# Designing a minibinder against a DUF4274 protein

The target was a DUF4274 domain-containing protein from Alphaproteobacteria, and the binder a helical miniprotein of 91 residues.

Target sequence: MDLDTLSDDIELSLNEYEALLNKAAVGSGLSWGIAEDAAACGAWFMSFGVNEIDTWIEHLHDKRFWIDYCKKIDQPSSNKLSDIFDLAALVYVKPEKKVQVNNYEWTGEELIIDGYKQTPSFRACLSEKQFKTLNKYAYKTYAPATDESRLSGAGAGLSDND

Starting binder: MSELEFVPEEYRPIALFLMAEYPGFSPEEVARKLREAYEKAPPKRRKQALRRFLRIMVRELKKKNPSIIDKLREYLKERGSAEKIEEFLEV

The predicted pose of the binder on its target:
């Protein structure tokens, strides 16, 4: 395969990716705990090579979606799985449970889609557009300035994690 | 409080409220249950496990005693934790 045909993806560690998703979710208006659960969901997809990042981004402005996702984490049920987000919620809480619904199968350690085993990944590859979109949301995390906010959001948004 | 040292600071107000107010359990029993939930979870997921456990406790209170939920809501507002209201009372 010719390397010249590879995309100009931006590559992050899974930890960096999850942190970016978390900041984007907070910037979109989710409370911190809901944002953390949403970010863990997106990192889980990426860790198994599941390309659902555009769908994840589409839900960023939908607070009710993420509130309902958190309810599924709290009380997981295999009886109503309809998409990969439902599976993610169940596996996140009960990773040992074997589940098969529709074209998805979780064996307790491997994800199988349409009969094909998904390959775990420790890296996230994003297009420039996806990376810019996530960063655009992440920069919205900042409230109006206070005396402790030394810059117009950048310091507080990045350094609040001392 | 050394009893809740493992609980992230953002969740300590809710944990303290539940220790004081949860019907049928002593403060020590609530703290012990929180520590059990924490310790059973992998280190990377311990914050999420505590959050989930606290949400489940609040949900049970909401079903059993709605007036105590009003008390929790006011408590969170007084402590500058109003954004926790959505996370704990709407989830």

The target's site was mostly helical, with acidic E36, D37 and D74 alongside nonpolar or aromatic W32, I34, I73 and Y92. The binder faced it mainly with helices 3 and 5.

All structures and effects on binding described here came from computation, not experiment. Each trial altered the parent sequence, meaning the best design up to that point. Changes always refer to binder residues.

## Trial 1: R45Q, R52Q, R59S, E86K

In helix 3, R45 lay against target Y92, R52 hydrogen-bonded to the backbone of target I73 and D74, and R59 paired with D74. E86, in helix 5, paired with target K63. The variant was much less likely to bind, by the model, and had no reliable placement. Removing positive charge from an acidic site probably contributed.

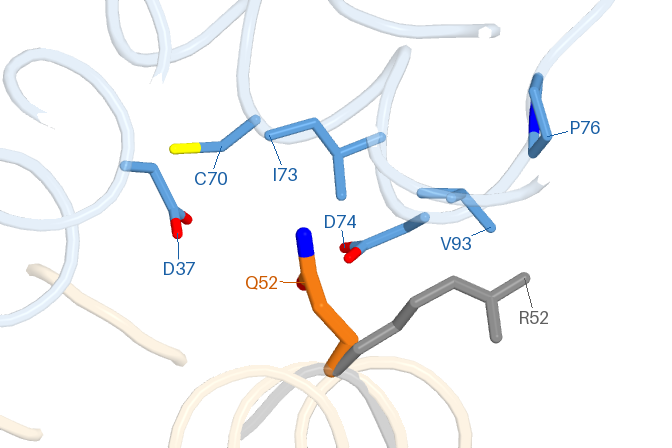
R52Q on the parent's pose near target I73 and D74, with the old side chain gray, the new orange and target residues blue. Only one of the repeated predictions is pictured each time, with dashes for its possible hydrogen bonds; the text follows the consensus of the predictions, so the two can differ.

## Trial 2: E10D, Y11F, R45N, R59Q

E10 and Y11, in helix 1, grazed target W32 and G33; R45 and R59 met target Y92 and D74. These changes were expected to reduce affinity sharply. No dependable pose emerged, perhaps partly because neutral glutamine could not replace R59's salt bridge.

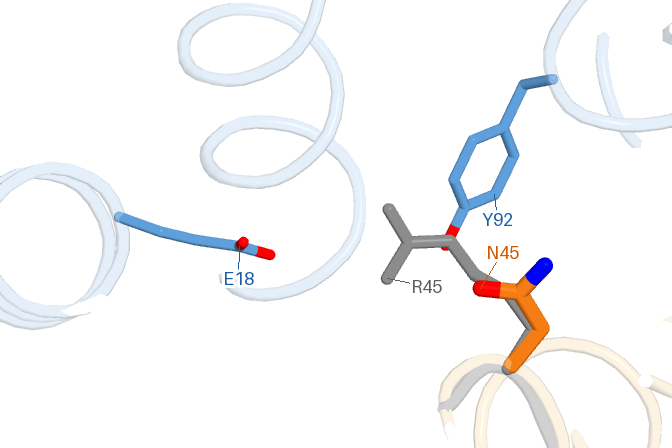
R45N on the parent's pose, with target E18 and Y92.

## Trial 3: Y11F, R55L, E90D

R55, in helix 3, formed salt bridges with target D37 and D74. Y11 brushed target G33, and E90, in the tail, brushed target I67 and K71. Binding became far less likely, by the model, with no clear pose. Leucine plausibly left the acids without a compensating charge.

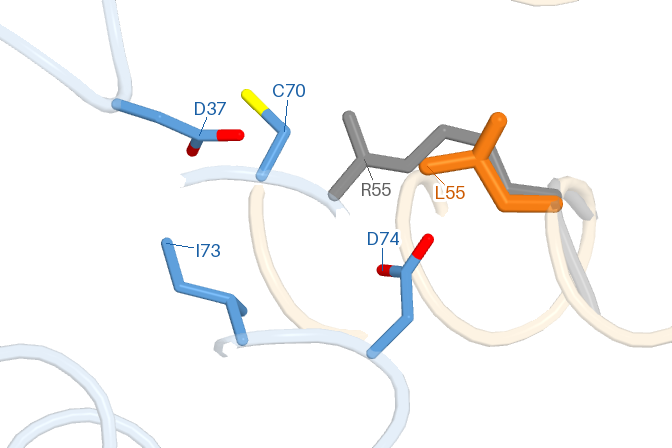
R55L on the parent's pose, with target D37 and D74.

## Trial 4: E10L, R52V, R59Y, E87F

E10 skimmed target W32, R52 and R59 engaged target D74, and E87, in helix 5, hydrogen-bonded to target G33's backbone. A large drop in affinity was expected. The complex was uncertain, but valine's inability to make side-chain hydrogen bonds was one possible cause.

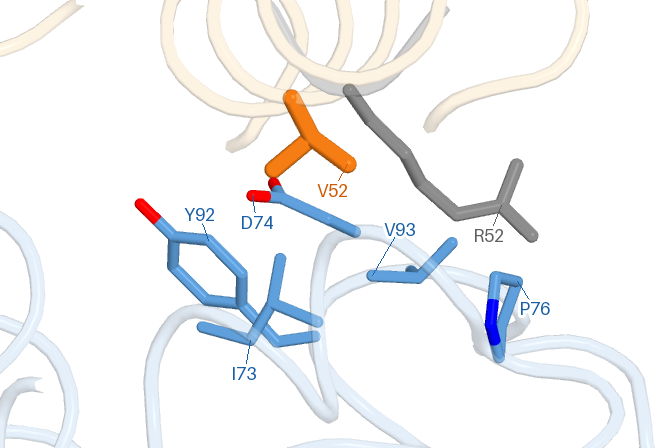
R52V with target I73, D74 and V93.

## Trial 5: R45K, E86D, E87K

R45, E86 and E87 contacted target Y92, K63 and G33, respectively. The model rated this variant much less likely to bind and could not place it reliably. Shortening one acid and reversing its neighbor's charge may have spoiled the approach to target K63.

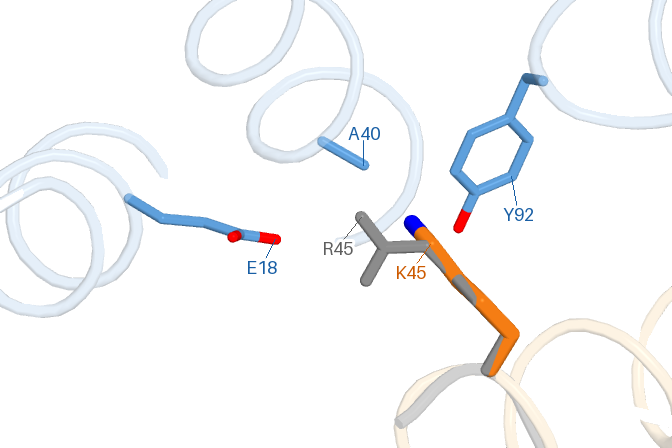
R45K on the parent's pose, with target A40 and Y92.

## Trial 6: Q48L, R51P, R52N, E86Y

In helix 3, Q48 hydrogen-bonded to target Y92, R51 paired with target E36 and D37, and R52 held the target backbone. E86 paired with target K63. The set was expected to reduce affinity greatly. It gave no trustworthy pose; proline may have distorted the helix besides removing R51's charge.

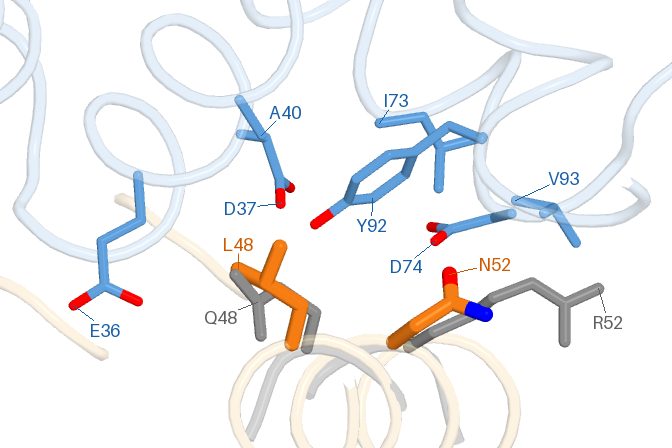
R52N and Q48L on the parent's pose, with target I73, D74 and Y92.

## Trial 7: Q48I, R52W, E90F, V91N

Q48 met target Y92, and R52 target I73, D74 and V93. In the tail, E90 made only glancing contact, while V91 rested on target I34, C70 and K71. By the model, binding was far less likely. The pose was unresolved, and bulky tryptophan may have substituted poorly for arginine's flexible hydrogen-bonding arm.

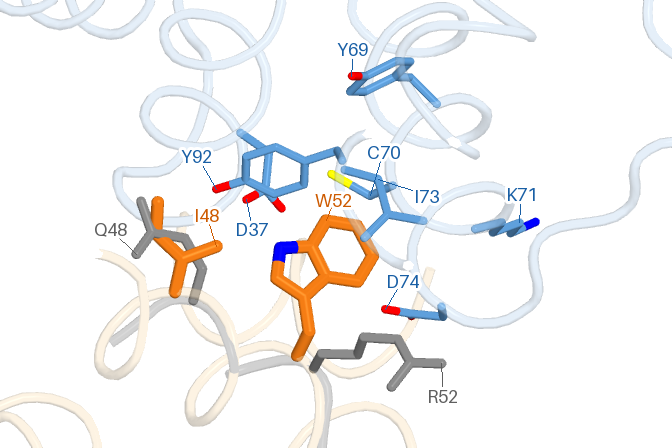
R52W and Q48I on the parent's pose, with target I73, D74 and Y92.

## Trial 8: E87L, E90Q, V91E

E87 bonded to target G33, E90 grazed target I67 and K71, and V91 lay against target I34, C70 and K71. The changes were expected to reduce affinity. No firm pose resulted, possibly because a hydrogen-bonding side chain became nonpolar and a nonpolar contact became charged.

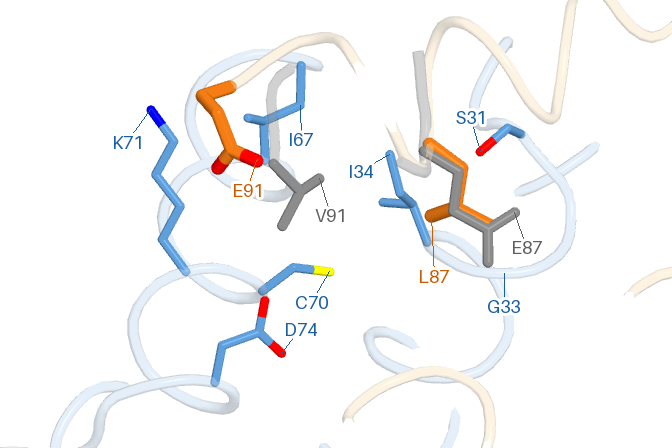
V91E and E87L on the parent's pose, with target G33, I34 and C70.

## Trial 9: S2E, K47R, Q48F, E87D

S2, in a loop, had no consistent partner. K47, in helix 3, paired with target E36, while Q48 and E87 hydrogen-bonded to target Y92 and G33. This variant was more likely to bind, by the model, and became the parent sequence.

In a shifted pose, R47 kept the salt bridge and F48 packed against target I73 and Y92. D87 hydrogen-bonded to target S31 and paired with target K63. Binder K84 gained a backbone hydrogen bond with target W32. The aromatic ring and shorter acid probably fitted their surroundings better, though neither was tested alone.

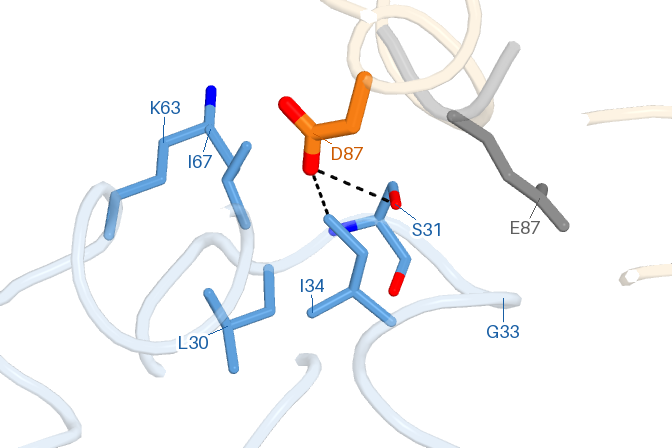
E87D with target S31, I34 and K63.

## Trial 10: E9R, R55T, R59K, E90W

E9, in helix 1, had no regular contact, and E90 skimmed target R64 and I67. R55 paired with target D37 and D74, and R59 with D74. Affinity was expected to fall steeply, and no convincing pose remained. Short, neutral threonine probably could not stand in for R55.

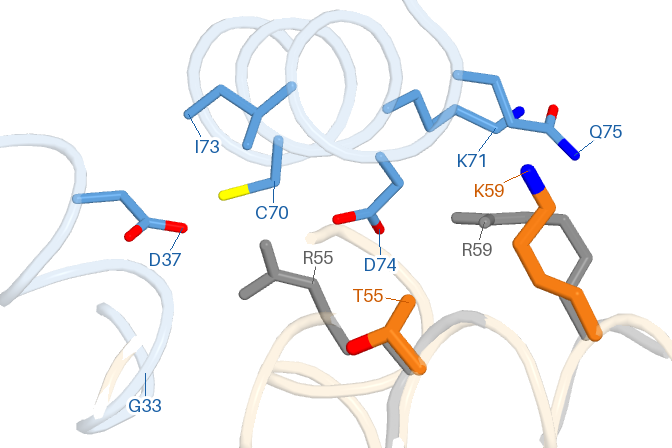
R59K and R55T on the parent's pose, with target D37 and D74.

## Trial 11: R45H, R51E, K84R

R45 bonded to target Y92's backbone, R51 paired with target E36 and D37, and K84, in helix 5, lay against target W32. The variant was far less likely to bind, by the model. Its placement was uncertain, but glutamate at 51 would probably have repelled arginine's former partners.

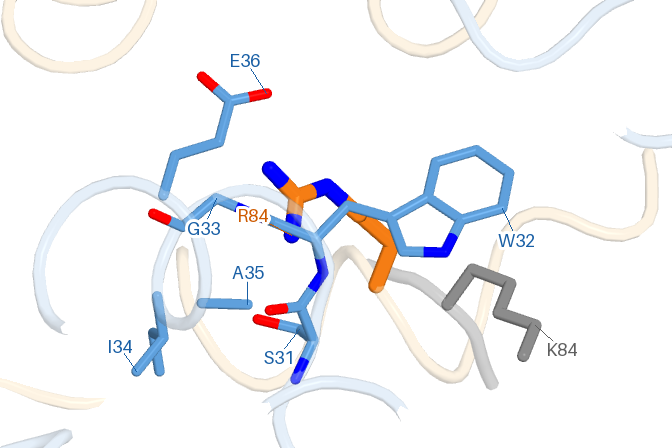
K84R on the parent's pose, with target S31 and W32.

## Trial 12: Y11K, I56P, K84M

Y11 brushed target G33 and E36, I56 in helix 3 brushed target D74, and K84 bonded to target W32. A large reduction in affinity was expected, with no reliable pose. Proline, which lacks a backbone NH, may have disrupted the helix beside R55.

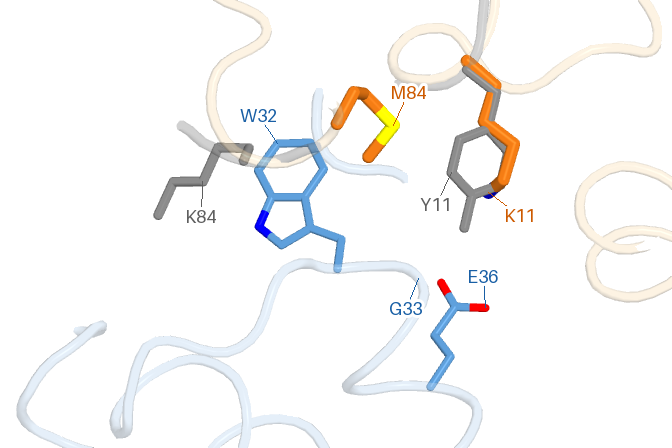
K84M and Y11K on the parent's pose, with target W32 and E36.

## Trial 13: R45K, K77E, I85Q

R45 bonded to target Y92's backbone, K77 in helix 4 had no steady partner, and I85 in helix 5 grazed target S31. Together the changes were expected to enhance affinity, and all were carried forward.

The pose moved. K45 kept the hydrogen bond and packed against target Y92, and Q85 settled against target W32, although binder R55 lost its bridge to target D37. The added packing may have outweighed that loss. R45K had also appeared in trial 5, so that outcome was a poor guide to this one change.

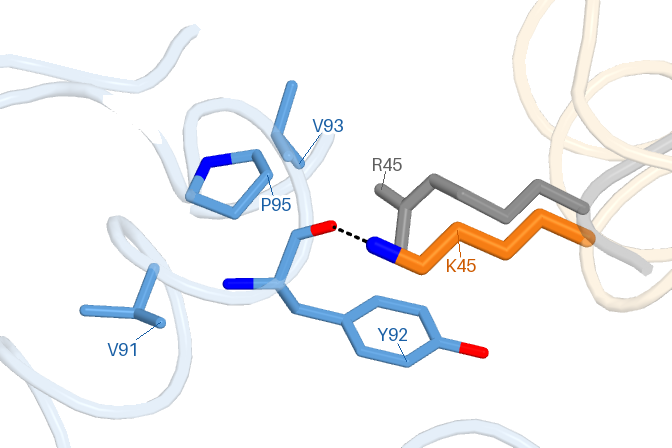
R45K with target Y92, V93 and P95.

## Trial 14: E10K, K45R, R47K, F48Q

E10 touched target W32 but sat near the like charge of target E36, R47's partner. K45 bonded to target Y92, and F48 covered target I73, Y92 and V93. Binding was less likely, by the model.

K10 gained a salt bridge with target E36, but K47 lost contact, R45 and Q48 only grazed the surface, and binder R52 lost its bonds to the target backbone. Helix 3's loosening apparently cost more than the new bridge returned.

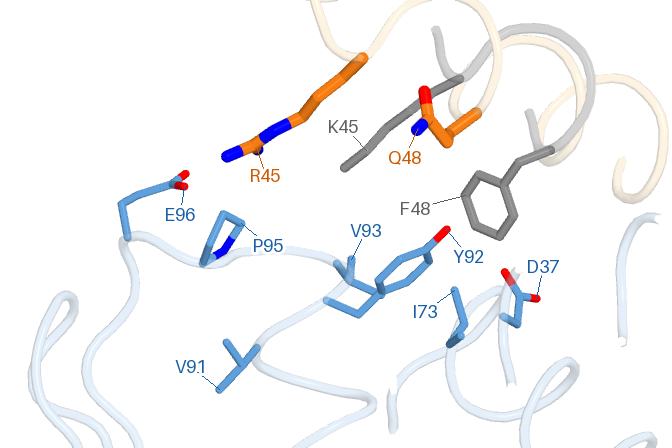
F48Q and K45R with target I73, Y92 and V93.

## Trial 15: E10Q, Y11V, K45A, Q85M

E10 and Q85 rested on target W32, Y11 hydrogen-bonded to target E36, and K45 to target Y92. The combination was expected to reduce affinity severely and yielded no credible pose. Losing the hydrogen-bond donors at 11 and 45 may have been responsible.

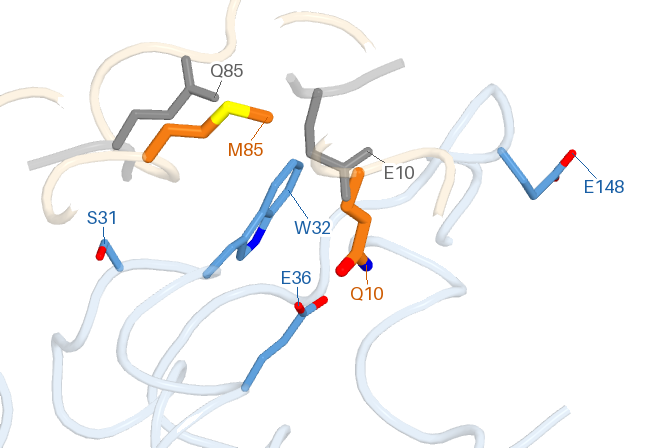
E10Q and Q85M with target W32 and E36.

## Trial 16: E10A, L34I, K45R, E83P

E10 lay against target W32, close to acidic target E36, and K45 bonded to target Y92. L34, in helix 2, had no steady contact; E83, in helix 5, grazed target S31. The model found this variant much more likely to bind, and it became the parent sequence.

The pose shifted again. A10 still touched target W32, probably with less repulsion from E36, against which binder R47 and R51 now packed. R45 bonded to the backbone of target Y92 and V93 and lay against P95. Given trial 14, arginine's usefulness there apparently depended on its surroundings. Contacts revealed no role for binder I34 or P83.

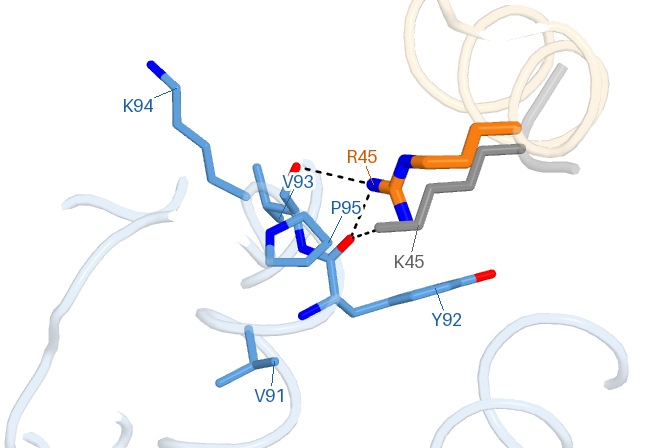
K45R with target Y92, V93 and P95.

## Trial 17: K44F, R55K, K84R, D87E

K44, in helix 3, had no consistent partner. R55 paired with target D37 and D74, K84 bonded to target W32, and D87 to target S31. Affinity was expected to drop greatly, and no secure pose was found. All the charged contacts kept their sign, suggesting that side-chain shape mattered too.

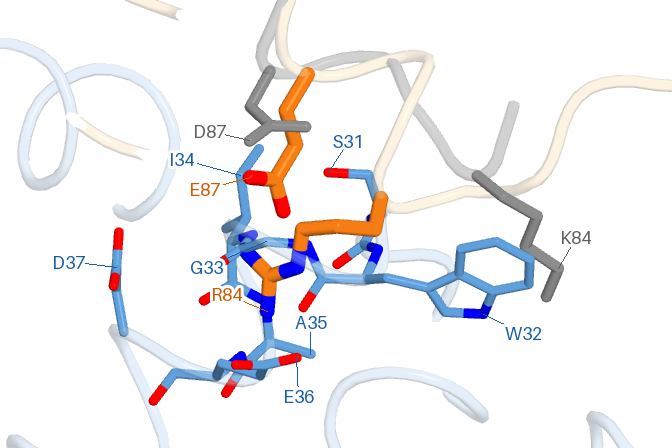
K84R and D87E on the parent's pose, with target S31 and W32.

## Trial 18: F48L, I56M, E86L, D87G

F48 covered target I73, Y92 and V93, and D87 bonded to target S31 and packed on target G33 and I34. I56 and E86 made glancing contacts. This variant was far less likely to bind, by the model.

In a shifted pose, L48 reached only target Y92, G87 kept just its backbone bond to target S31, and binder E90 lost its bridge to target R64. The smaller residues probably filled the interface less well.

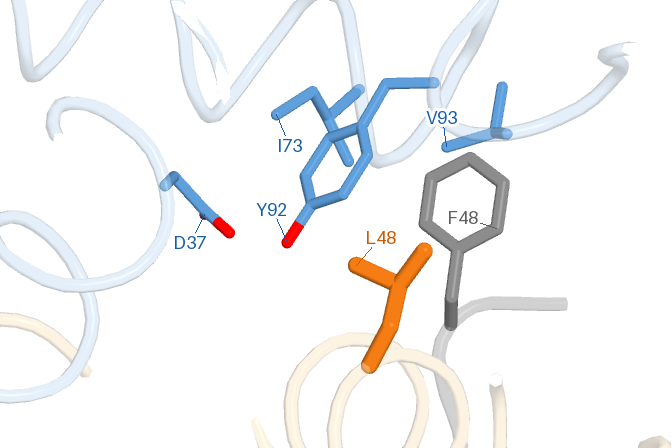
F48L with target I73, Y92 and V93.

## The final design

Trial 16 gave the best design, with a confidently modelled interface and an expected affinity far above the starting binder's. It carried S2E, E10A, L34I, K47R, Q48F, K77E, E83P, I85Q and E87D.

Final binder: MEELEFVPEAYRPIALFLMAEYPGFSPEEVARKIREAYEKAPPKRRRFALRRFLRIMVRELKKKNPSIIDKLREYLEERGSAPKQEDFLEV

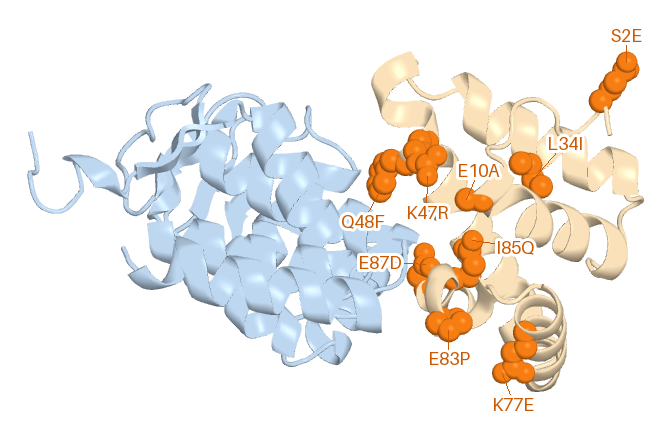
The final complex, with the target pale blue, the binder pale orange and side chains differing from the start as orange spheres.

## What this target wants from a binder

The predictions favored an arginine-rich helix 3: R47, R51 and R55 against target E36, D37 and D74, with R45, R52 and R59 donating hydrogen bonds. They favored aromatic F48 over target I73, Y92 and V93, small neutral A10 and the lysine at 84 against target W32, short acidic D87 at target S31, and acidic E90 near target R64.

They disfavored prolines in helix 3, replacing R51, R52, R55 or R59, and shrinking F48 or D87. Because changes always came in groups, these preferences remained inferences about individual positions.